# Side-chain changes in a minibinder against ScmC

The binding site on ScmC, a SynChlorMet cassette protein from Acholeplasmataceae, mixes nonpolar helical surface with polar and charged side chains. A binder must cover the former without stripping water from the latter and leaving them unpartnered. The binder here has 74 residues.

Target sequence, possibly a single domain of the protein: MNTYKIADLIIKMNPKHDPLLSQAKAYLINTRELVDFVIPDLTKDVLAYHNDNQDLTIGDCEYIMYASYFYTKLIEYNGIYLHASAVVKDGFCYMFSAPSGTGKSTHTNLWLKNIKDSLILNDDKPAIRIFDDTIYAYGTPFSGKHDLSINQKYPLKGISFIYRDSKNTITKINPNESLSLMMAQTVRSKQEKYLVKTLSMLETILTKTPIYKMGCTISKEAALMSYNTMKGQTL

Starting binder: MTFREFMNELKKLLSSGDGLSFDKLEKLFKEYADDHGLDELGDDLFDLFRKSSISDFFYDNAPDFFKDNFIDNR

The two are predicted to dock like this:
């Protein structure tokens, strides 16, 4: 059982397969601090899931189930994930969220190419934790196919929900419009206590964080538009 | 009804302990959407709750839960 520090939490877990085993290496810690929680040995459950989903590797099944356990428990620590690609510039995190296959990573790679000193914080499931004075975004081992994460946290500056379009447009949207978009891209636990707490955290994020809807092309201009629009918002 | 009042009513319905009523949820979502001229919001939110009509804990329904509640596996 290895010890990790993820999203400012001390976690014990024992992943056995890639990609999680390799992606979690950057989060390994040797500490005497108290363990916040333990992810139990999921070997039996991973095998059962794989037997029903043989188009996935055992390692993919492990990744999915450990992510599900971690982010469900994270609710108890005032955090959620957003299914997003998270990019950092000048000490602030910007997140780009959409359904799978829409091009979240394509958009953030255009930041890397066109916006100097930008970095990918997490390319699949960045964590968001709420503190009294700051909402932080985190790199985590749950970083997608390309293992793009940094073991760091940054203040969350904004979230854009993107779609492909023939023109680049970006519009700030209000909490009324953004609630369903956020809920579609985070954990939705069947346990009432977790669901109620998730809704409270979404309310806080949606009222404190600028949220945008962006139609985007695959272009330098799209990356510059999102950067210039989202960086100009002051909290 | 304000966004905060809506969120409070939603959390209240989910915490009732008498079991979840989809009829009450649907009414709440539609009332809120009507008040704000958001015709599609009520249907979108209700569909998300109906799809995740999940009170199961992680282990008992893990394969279906992950497919339905974690939209992107990679």
């Amino acid at each position: 059982m290895n010890t990790y520090k993820i999203a400012d939490l001390i976690i014990k877990m024992n992943p056995k397969h890639d990609p999680l085993l390799s992606q979690a290496k950057a989060y390994l810690i040797n500490t005497r601090e108290l363990v916040d929680f333990v992810i139990p040995d999921l070997t039996k459950d991973v095998l059962a899931y794989h037997n029903d989903n043989q188009d996935l590797t055992i390692g993919d099944c492990e990744y999915i189930m450990y992510a599900s356990y971690f982010y469900t428990k994270l609710i108890e620590y005032n955090g959620i994930y957003l299914h997003a690609s998270a990019v950092v510039k000048d000490g602030f995190c910007y997140m780009f969220s959409a359904p799978s296959g829409t091009g979240k990573s394509t958009h953030t790679n255009l930041w890397l190419k066109n916006i100097k000193d930008s970095l990918i914080l997490n390319d699949d499931k960045p964590a968001i934790r709420i503190f009294d004075d700051t909402i932080y975004a985190y790199g985590t081992p749950f970083s997608g196919k390309h293992d793009l994460s940094i073991n760091q946290k940054y203040p969350l500056k904004g979230i854009s929900f993107i779609y492909r379009d023939s023109k680049n447009t970006i519009t700030k949207i209000n909490p009324n419009e953004s609630l369903s978009l956020m809920m579609a891209q985070t954990v939705r636990s069947k346990q009432e206590k977790y669901l109620v707490k998730t809704l409270s955290m979404l309310e806080t994020i949606l009222t404190k964080t600028p949220i945008y809807k962006m139609g985007c092309t695959i272009s330098k201009e799209a990356a510059l538009m999102s950067y210039n629009t989202m960086k100009g918002q002051t909290l | 009804m304000t966004f905060r009042e809506f969120m409070n009513e939603l959390k209240k319905l989910l915490s009732s302990g008498d079991g979840l009523s989809f009829d009450k949820l649907e009414k709440l979502f539609k009332e809120y959407a009507d008040d704000h001229g958001l015709d599609e919001l009520g249907d979108d939110l209700f569909d998300l709750f109906r799809k995740s009509s999940i009170s199961d804990f992680f282990y008992d329904n893990a394969p279906d839960f992950f497919k339905d509640n974690f939209i992107d596996n990679r």

All structures and binding outcomes come from computation, with no laboratory measurement. Each variant is built on the template, meaning the best design so far, and compared with it. Every change is made in the binder.

## 1. Position 3

It would seem that changing phenylalanine 3 to leucine lowers predicted affinity for the target. In the template, this first-helix ring rests against the target's Pro175, Glu203 and Thr207, whereas the variant cannot be placed reliably. Leucine is also nonpolar, so the likely loss is the ring's size and flat shape.

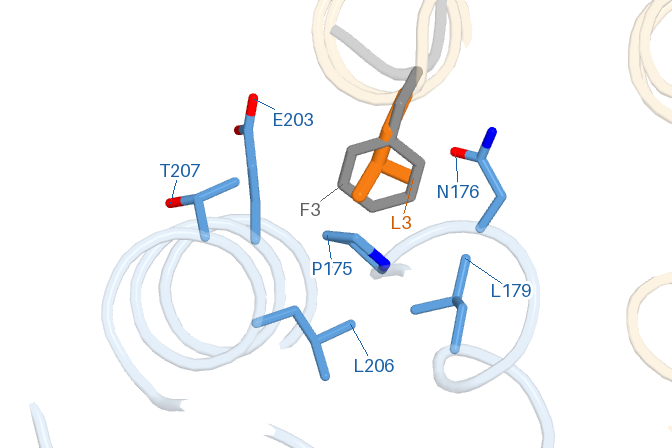
Phenylalanine 3 to leucine near target Pro175, Glu203 and Thr207, with the old side chain gray, the new one orange and target residues blue. Each close-up shows one of several predicted models, with close polar atoms joined by dashes; the description keeps to bonds found in a majority of the models.

## 2. Positions 3, 32, 63 and 66

For the variant combining phenylalanine 3 to leucine, tyrosine 32 to phenylalanine, proline 63 to asparagine and phenylalanine 66 to lysine, predicted affinity falls. No dependable pose emerges. The binder gives up the hydroxyl of Tyr32, which hydrogen-bonds to target Asn176, and the ring of Phe66, which lies on target Met65 and Ser68. Because the position 3 change is unfavorable alone, the others cannot be judged.

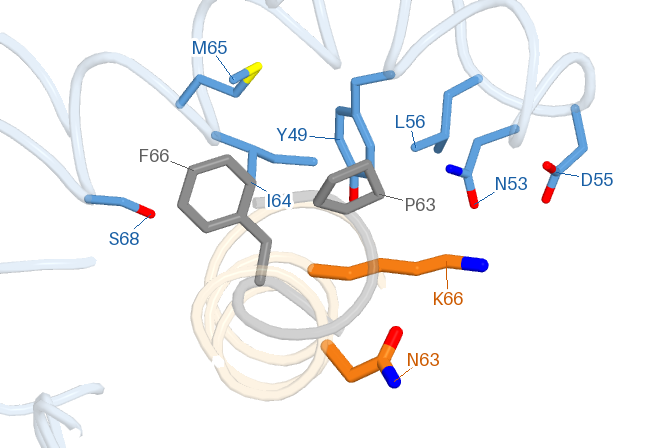
Phenylalanine 66 to lysine and proline 63 to asparagine, overlaid on the template's pose near target Tyr49, Met65 and Ser68.

## 3. Positions 48, 59, 63 and 73

When leucine 48 to isoleucine, tyrosine 59 to asparagine, proline 63 to asparagine and asparagine 73 to aspartate are modeled, the complex is about as stable as before. In a shifted pose, the binder loses contact with target Met183 and Ala184 at position 48 and with target Asp45 at position 59. Its new Asn63 hydrogen-bonds to target Tyr49 and Ser68. Its Asp73 bonds to target His83 and forms a salt bridge with Lys104, but lies near the like-charged Asp124. Gains and losses plausibly cancel, and the template stays.

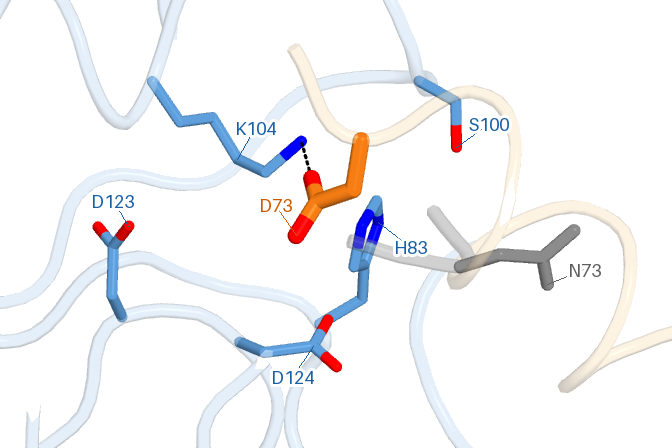
Asparagine 73 to aspartate near target His83, Lys104 and Asp124, with the old binder overlaid on the new pose.

## 4. Positions 11, 58, 59 and 72

With lysine 11 to arginine, phenylalanine 58 to methionine, tyrosine 59 to valine and aspartate 72 to asparagine applied, predicted binding is reduced. The variant's placement is uncertain. It lacks the loop rings at 58 and 59 that cover target Met65 and Asp45, and it alters the binder's partner for target Glu203 at position 11. Lost aromatic surface is one possible cause.

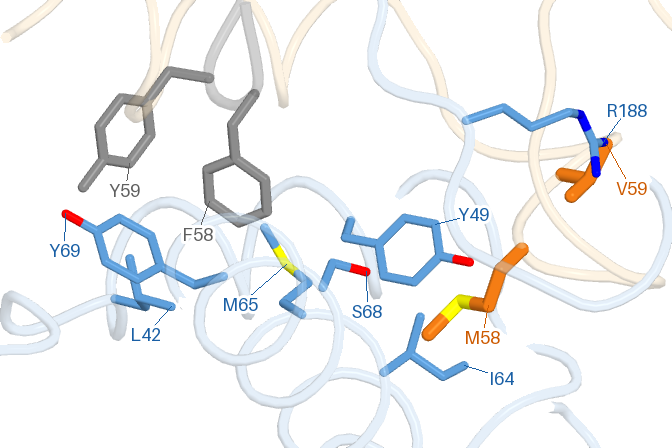
Tyrosine 59 to valine and phenylalanine 58 to methionine, overlaid on the template's pose near target Tyr49, Ile64 and Met65.

## 5. Positions 52, 53, 66 and 68

The variant with serine 52 to leucine, serine 53 to phenylalanine, phenylalanine 66 to tyrosine and aspartate 68 to glutamate performs far better than the template in the prediction. The two third-helix serines make little contact, but their replacements both pack against target Lys190 and Leu195, and the leucine also reaches Arg188 and Ser189. The stems of lysine and arginine are hydrocarbon, so they can suit nonpolar partners.

Binder Tyr66 adds contact with target Leu42 and a hydrogen bond to the backbone of target Met65. Binder Lys67, Glu68 and Phe70 form backbone hydrogen bonds along target Arg188 to Lys190. Better coverage of this stretch probably contributes, although no change is isolated. All four carry forward in the new template.

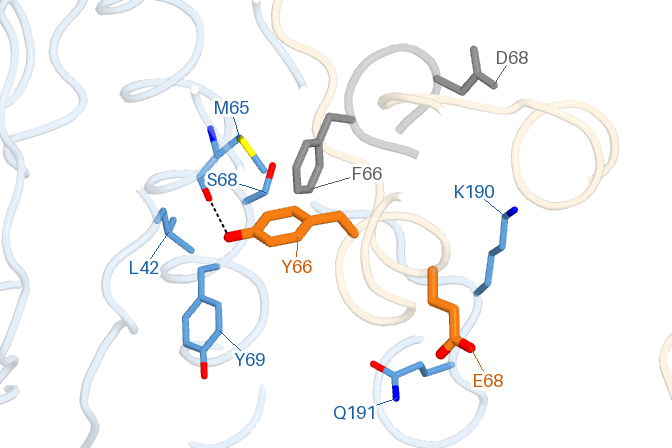
Phenylalanine 66 to tyrosine and aspartate 68 to glutamate near target Leu42, Met65, Lys190 and Gln191, with the old binder overlaid on the new pose.

## 6. Positions 11, 36, 49 and 66

It would seem that lysine 11 to glutamate, histidine 36 to phenylalanine, phenylalanine 49 to tyrosine and tyrosine 66 to phenylalanine leave predicted affinity much lower. No credible complex forms. In the template, binder Lys11 pairs with target Glu203, so a glutamate there would likely be repelled. Positions 36 and 66 lose the groups that hydrogen-bond to target Asn176 and Met65, while position 49 brings a hydroxyl toward the target's nonpolar Met183 and Leu199.

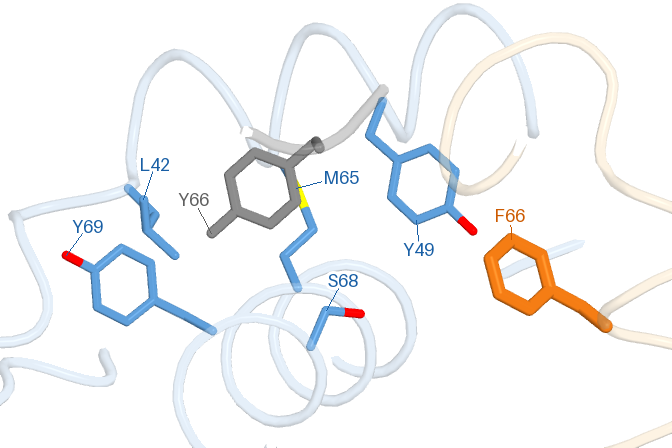
Tyrosine 66 to phenylalanine, overlaid on the template's pose near target Leu42, Met65 and Ser68.

## 7. Positions 52, 53, 58 and 59

For the variant with leucine 52 to serine, phenylalanine 53 to tyrosine, phenylalanine 58 to leucine and tyrosine 59 to histidine, computed affinity falls sharply. The pose is unresolved. Positions 52 and 53 become more polar where they cover target Lys190 and Leu195. The binder's loop also has smaller side chains to offer target Tyr49, Ile64 and Asp45, so either region could be responsible.

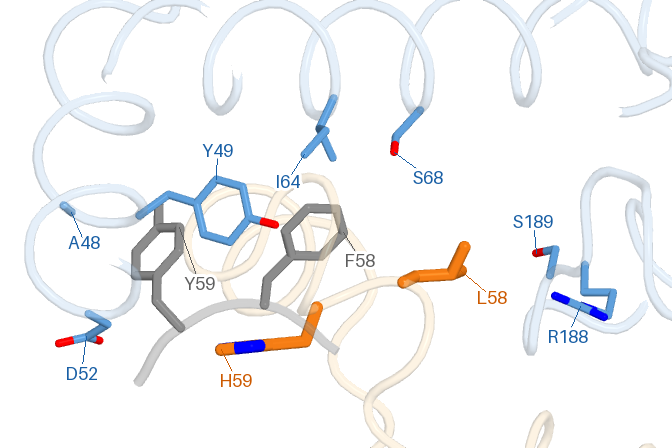
Tyrosine 59 to histidine and phenylalanine 58 to leucine, overlaid on the template's pose near target Ala48, Tyr49 and Ile64.

## 8. Position 61

When asparagine 61 to phenylalanine is modeled, the complex is destabilized. The asparagine has no lasting contact, whereas the phenylalanine packs against target Tyr69 and makes a backbone hydrogen bond to target Ser68. However, the pose shifts, and binder Tyr59 loses its hydrogen bond to target Asp45 and its contact with Ala48 and Tyr49. On this template, the ring appears to cost its neighbor more than it adds.

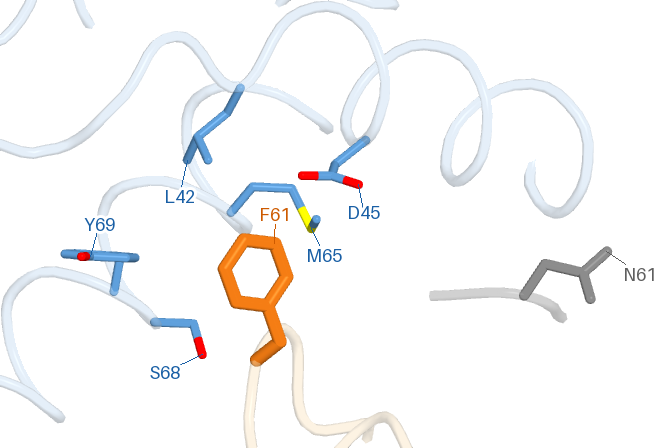
Asparagine 61 to phenylalanine near target Asp45, Ser68 and Tyr69, with the old binder overlaid on the new pose.

## 9. Positions 41, 45, 65 and 70

With leucine 41 to histidine, leucine 45 to isoleucine, phenylalanine 65 to valine and phenylalanine 70 to leucine applied, predicted binding is greatly reduced. Binder His41 reaches target Glu177, but position 45 loses target Leu179. In the fourth helix, position 65 moves from target Tyr69 and Thr72 to Gln191 and Tyr194, and position 70 leaves target Arg188 for Tyr49 and Ile64. The new contacts apparently do not repay these losses.

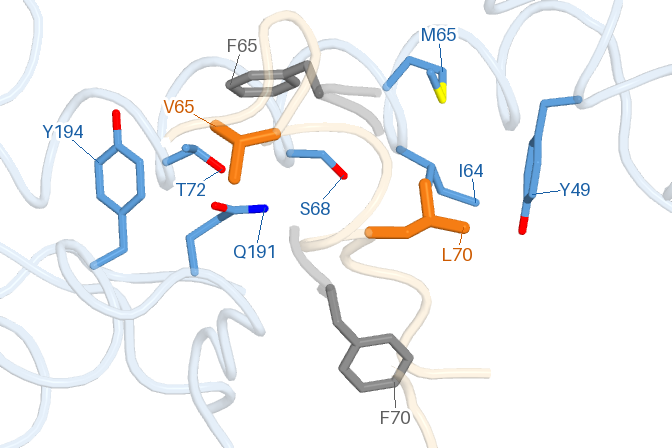
Phenylalanine 65 to valine and phenylalanine 70 to leucine near target Tyr49, Ile64, Gln191 and Tyr194.

## 10. Positions 10, 45, 58 and 70

The variant with leucine 10 to tyrosine, leucine 45 to valine, phenylalanine 58 to leucine and phenylalanine 70 to methionine is predicted to perform far worse than the template. It has no trustworthy pose. Tyrosine may crowd target Leu199, and the shorter valine may fall short of target Leu179 and Ser180. The rings facing target Ile64 and Arg188 are also gone.

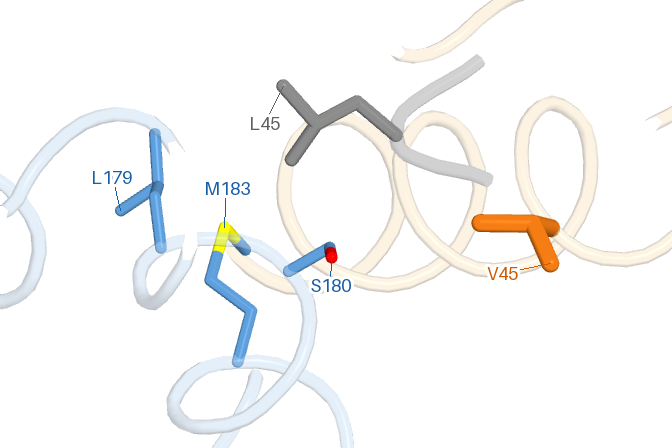
Leucine 45 to valine, overlaid on the template's pose near target Leu179, Ser180 and Met183.

## 11. Positions 52, 57, 69 and 74

It would seem that leucine 52 to isoleucine, phenylalanine 57 to tryptophan, asparagine 69 to methionine and arginine 74 to lysine leave modeled affinity much lower. The pose shifts, and binder Ile52, branched nearer the backbone, misses target Ser189 and Leu195. Position 69 loses its hydrogen bonds to target Ser189 and Gln191, position 74 its backbone bond to target Ser100, and binder Tyr59 its bond to target Asp45. Position 57 makes no persistent contact before or after.

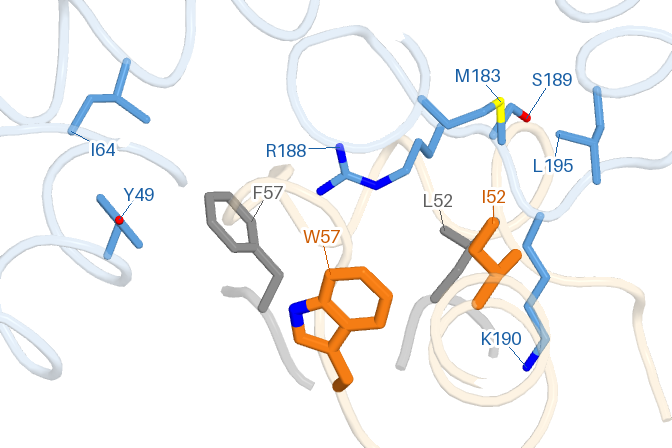
Leucine 52 to isoleucine and phenylalanine 57 to tryptophan near target Arg188, Ser189, Lys190 and Leu195.

## 12. Positions 38, 52, 58 and 65

For the variant with leucine 38 to glutamate, leucine 52 to tryptophan, phenylalanine 58 to isoleucine and phenylalanine 65 to tyrosine, expected affinity falls steeply. Binder Glu38 sits beside the like-charged target Glu177. In a displaced pose, binder Trp52 reaches target Met183 but loses Ser189 and Lys190, and positions 58 and 65 only graze the target. Repulsion and excess bulk are both plausible causes.

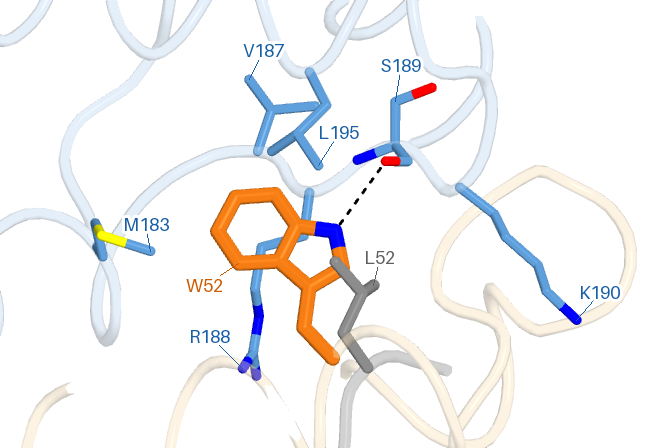
Leucine 52 to tryptophan near target Met183, Arg188, Lys190 and Leu195.

## 13. Positions 14, 32, 57 and 61

When leucine 14 to valine, tyrosine 32 to phenylalanine, phenylalanine 57 to aspartate and asparagine 61 to phenylalanine are modeled, the complex is stabilized. The pose shifts, and binder Val14 touches target Val196 as well as Leu195. Position 32 keeps its packing on target Asn176 without the hydrogen bond, and position 57 remains unengaged.

Binder Phe61 now lies across target Met65, Ser68, Tyr69 and Thr72, more broadly than in variant 8. Binder Tyr59 again leaves target Ala48 and Tyr49, but this time keeps its bond to Asp45. The value of Phe61 thus seems to depend on its context. All four changes enter the template.

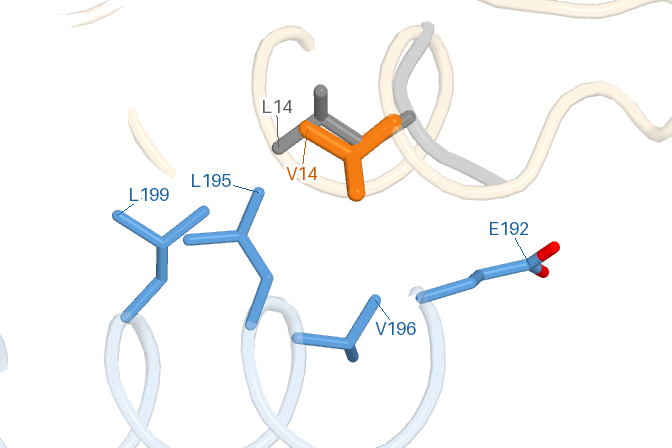
Leucine 14 to valine near target Leu195, Val196 and Leu199.

## 14. Positions 10, 14, 52 and 69

With leucine 10 to asparagine, valine 14 to histidine, leucine 52 to aspartate and asparagine 69 to alanine applied, predicted binding is strongly reduced. The newly polar positions 10, 14 and 52 no longer cover target Leu199, Val196 and Leu195, and position 69 trades target His83 for a backbone bond to Lys125. The binder shifts, and its Phe3 leaves target Pro175, Leu179 and Glu203. Poor coverage of the nonpolar patch is the likeliest explanation.

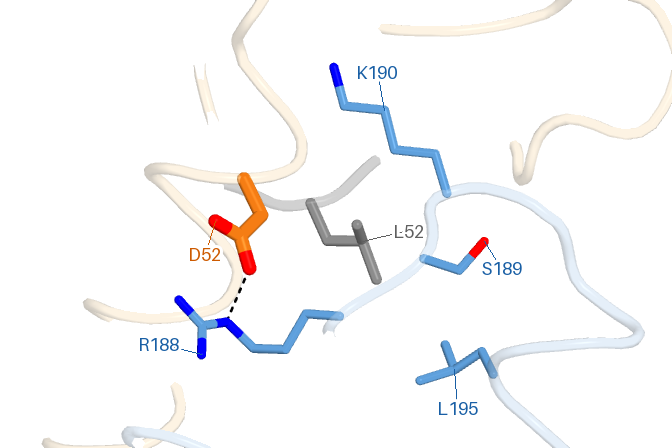
Leucine 52 to aspartate near target Arg188, Lys190 and Leu195.

## 15. Position 11

The lysine 11 to arginine variant performs on par with the template in the prediction. Arginine keeps the packing against target Val196 and Leu199 and the salt bridge to target Glu203, but loses the hydrogen bond to target Ser200. A long cationic side chain therefore seems to matter more than that bond. The template retains lysine.

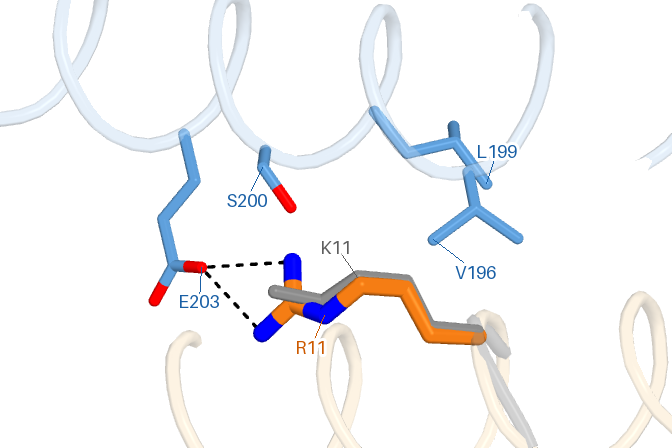
Lysine 11 to arginine near target Val196, Leu199, Ser200 and Glu203.

## 16. Position 69

It would seem that asparagine 69 to threonine raises predicted affinity. Both side chains pack against target His83, but the hydrogen bond moves from that residue to target Lys125. Elsewhere, binder Asp57 gains contact with target Lys190 and binder Tyr66 with target Ile64, while binder Pro63 and Lys67 lose some packing. A compact side chain that can still hydrogen-bond may seat the fourth helix better. The change joins the template.

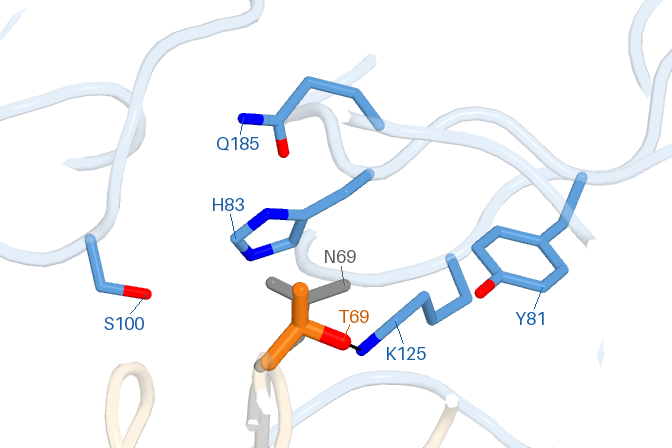
Asparagine 69 to threonine near target Tyr81, His83 and Lys125.

## 17. Positions 4, 38, 41 and 65

For the variant with arginine 4 to tyrosine, leucine 38 to tryptophan, leucine 41 to lysine and phenylalanine 65 to aspartate, computed affinity falls markedly. Binder Tyr4 gains packing on target Glu203 and Thr207, and binder Asp65 forms a salt bridge with target Arg188. However, position 38 loses target Asn176 and Glu177, binder His36 also leaves Asn176, and binder Lys41 approaches the like-charged target Lys213. Disruption around target Asn176 probably outweighs the gains.

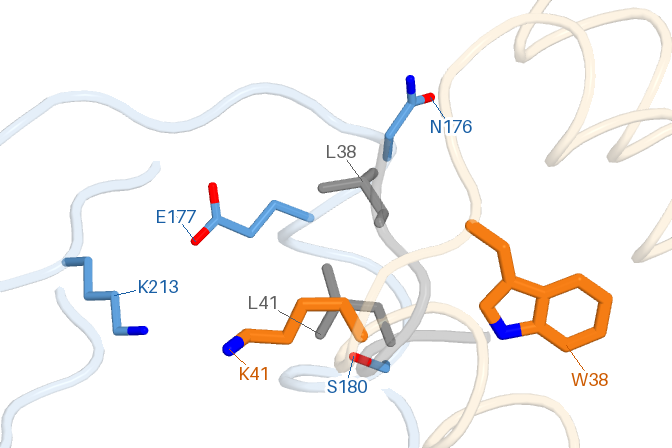
Leucine 41 to lysine and leucine 38 to tryptophan near target Asn176, Glu177 and Lys213.

## What the predictions favor

Variant 16, which carries the changes from variants 5 and 13 plus Thr69, is the best design overall. It is predicted to bind far better than the starting design, with a confidently modeled interface.

Final binder: MTFREFMNELKKLVSSGDGLSFDKLEKLFKEFADDHGLDELGDDLFDLFRKLFISDDFYDFAPDFYKETFIDNR

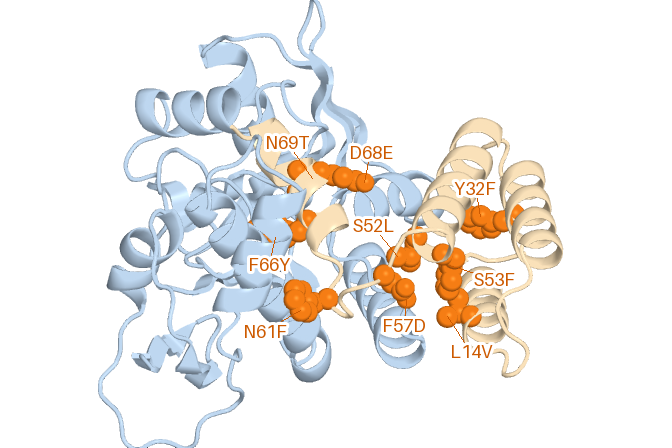
The whole final complex, with the target pale blue, the binder pale orange and side chains that differ from the start as orange spheres.

The predictions favor nonpolar coverage of target Leu179, Met183, Leu195 and Leu199, supplied by binder positions 3, 6, 7, 10, 14, 45, 48, 49, 52 and 53. Position 3 prefers phenylalanine to leucine, as tested on the starting design. Leu52 and Phe53 also cover target Lys190, and every variant that replaces Leu52 fares much worse. On the target surface from Asp45 to Thr72, the binder uses aromatic rings at 59, 61, 66 and 70, although Phe61 is favored only alongside other changes.

The favored polar groups have specific partners: lysine or arginine at binder position 11 for target Glu203, histidine at 36 for target Asn176, and threonine at 69 for target Lys125. Binder Asp57 and Glu68 pair with target Lys190 and Arg188.

The predictions argue against polar residues over the leucine patch, acids facing target Glu177 or Glu203, a lysine beside target Lys213, and tryptophan at binder positions 38 or 52. These cautions are inferred from combined changes, since only positions 3, 11, 61 and 69 are tested alone.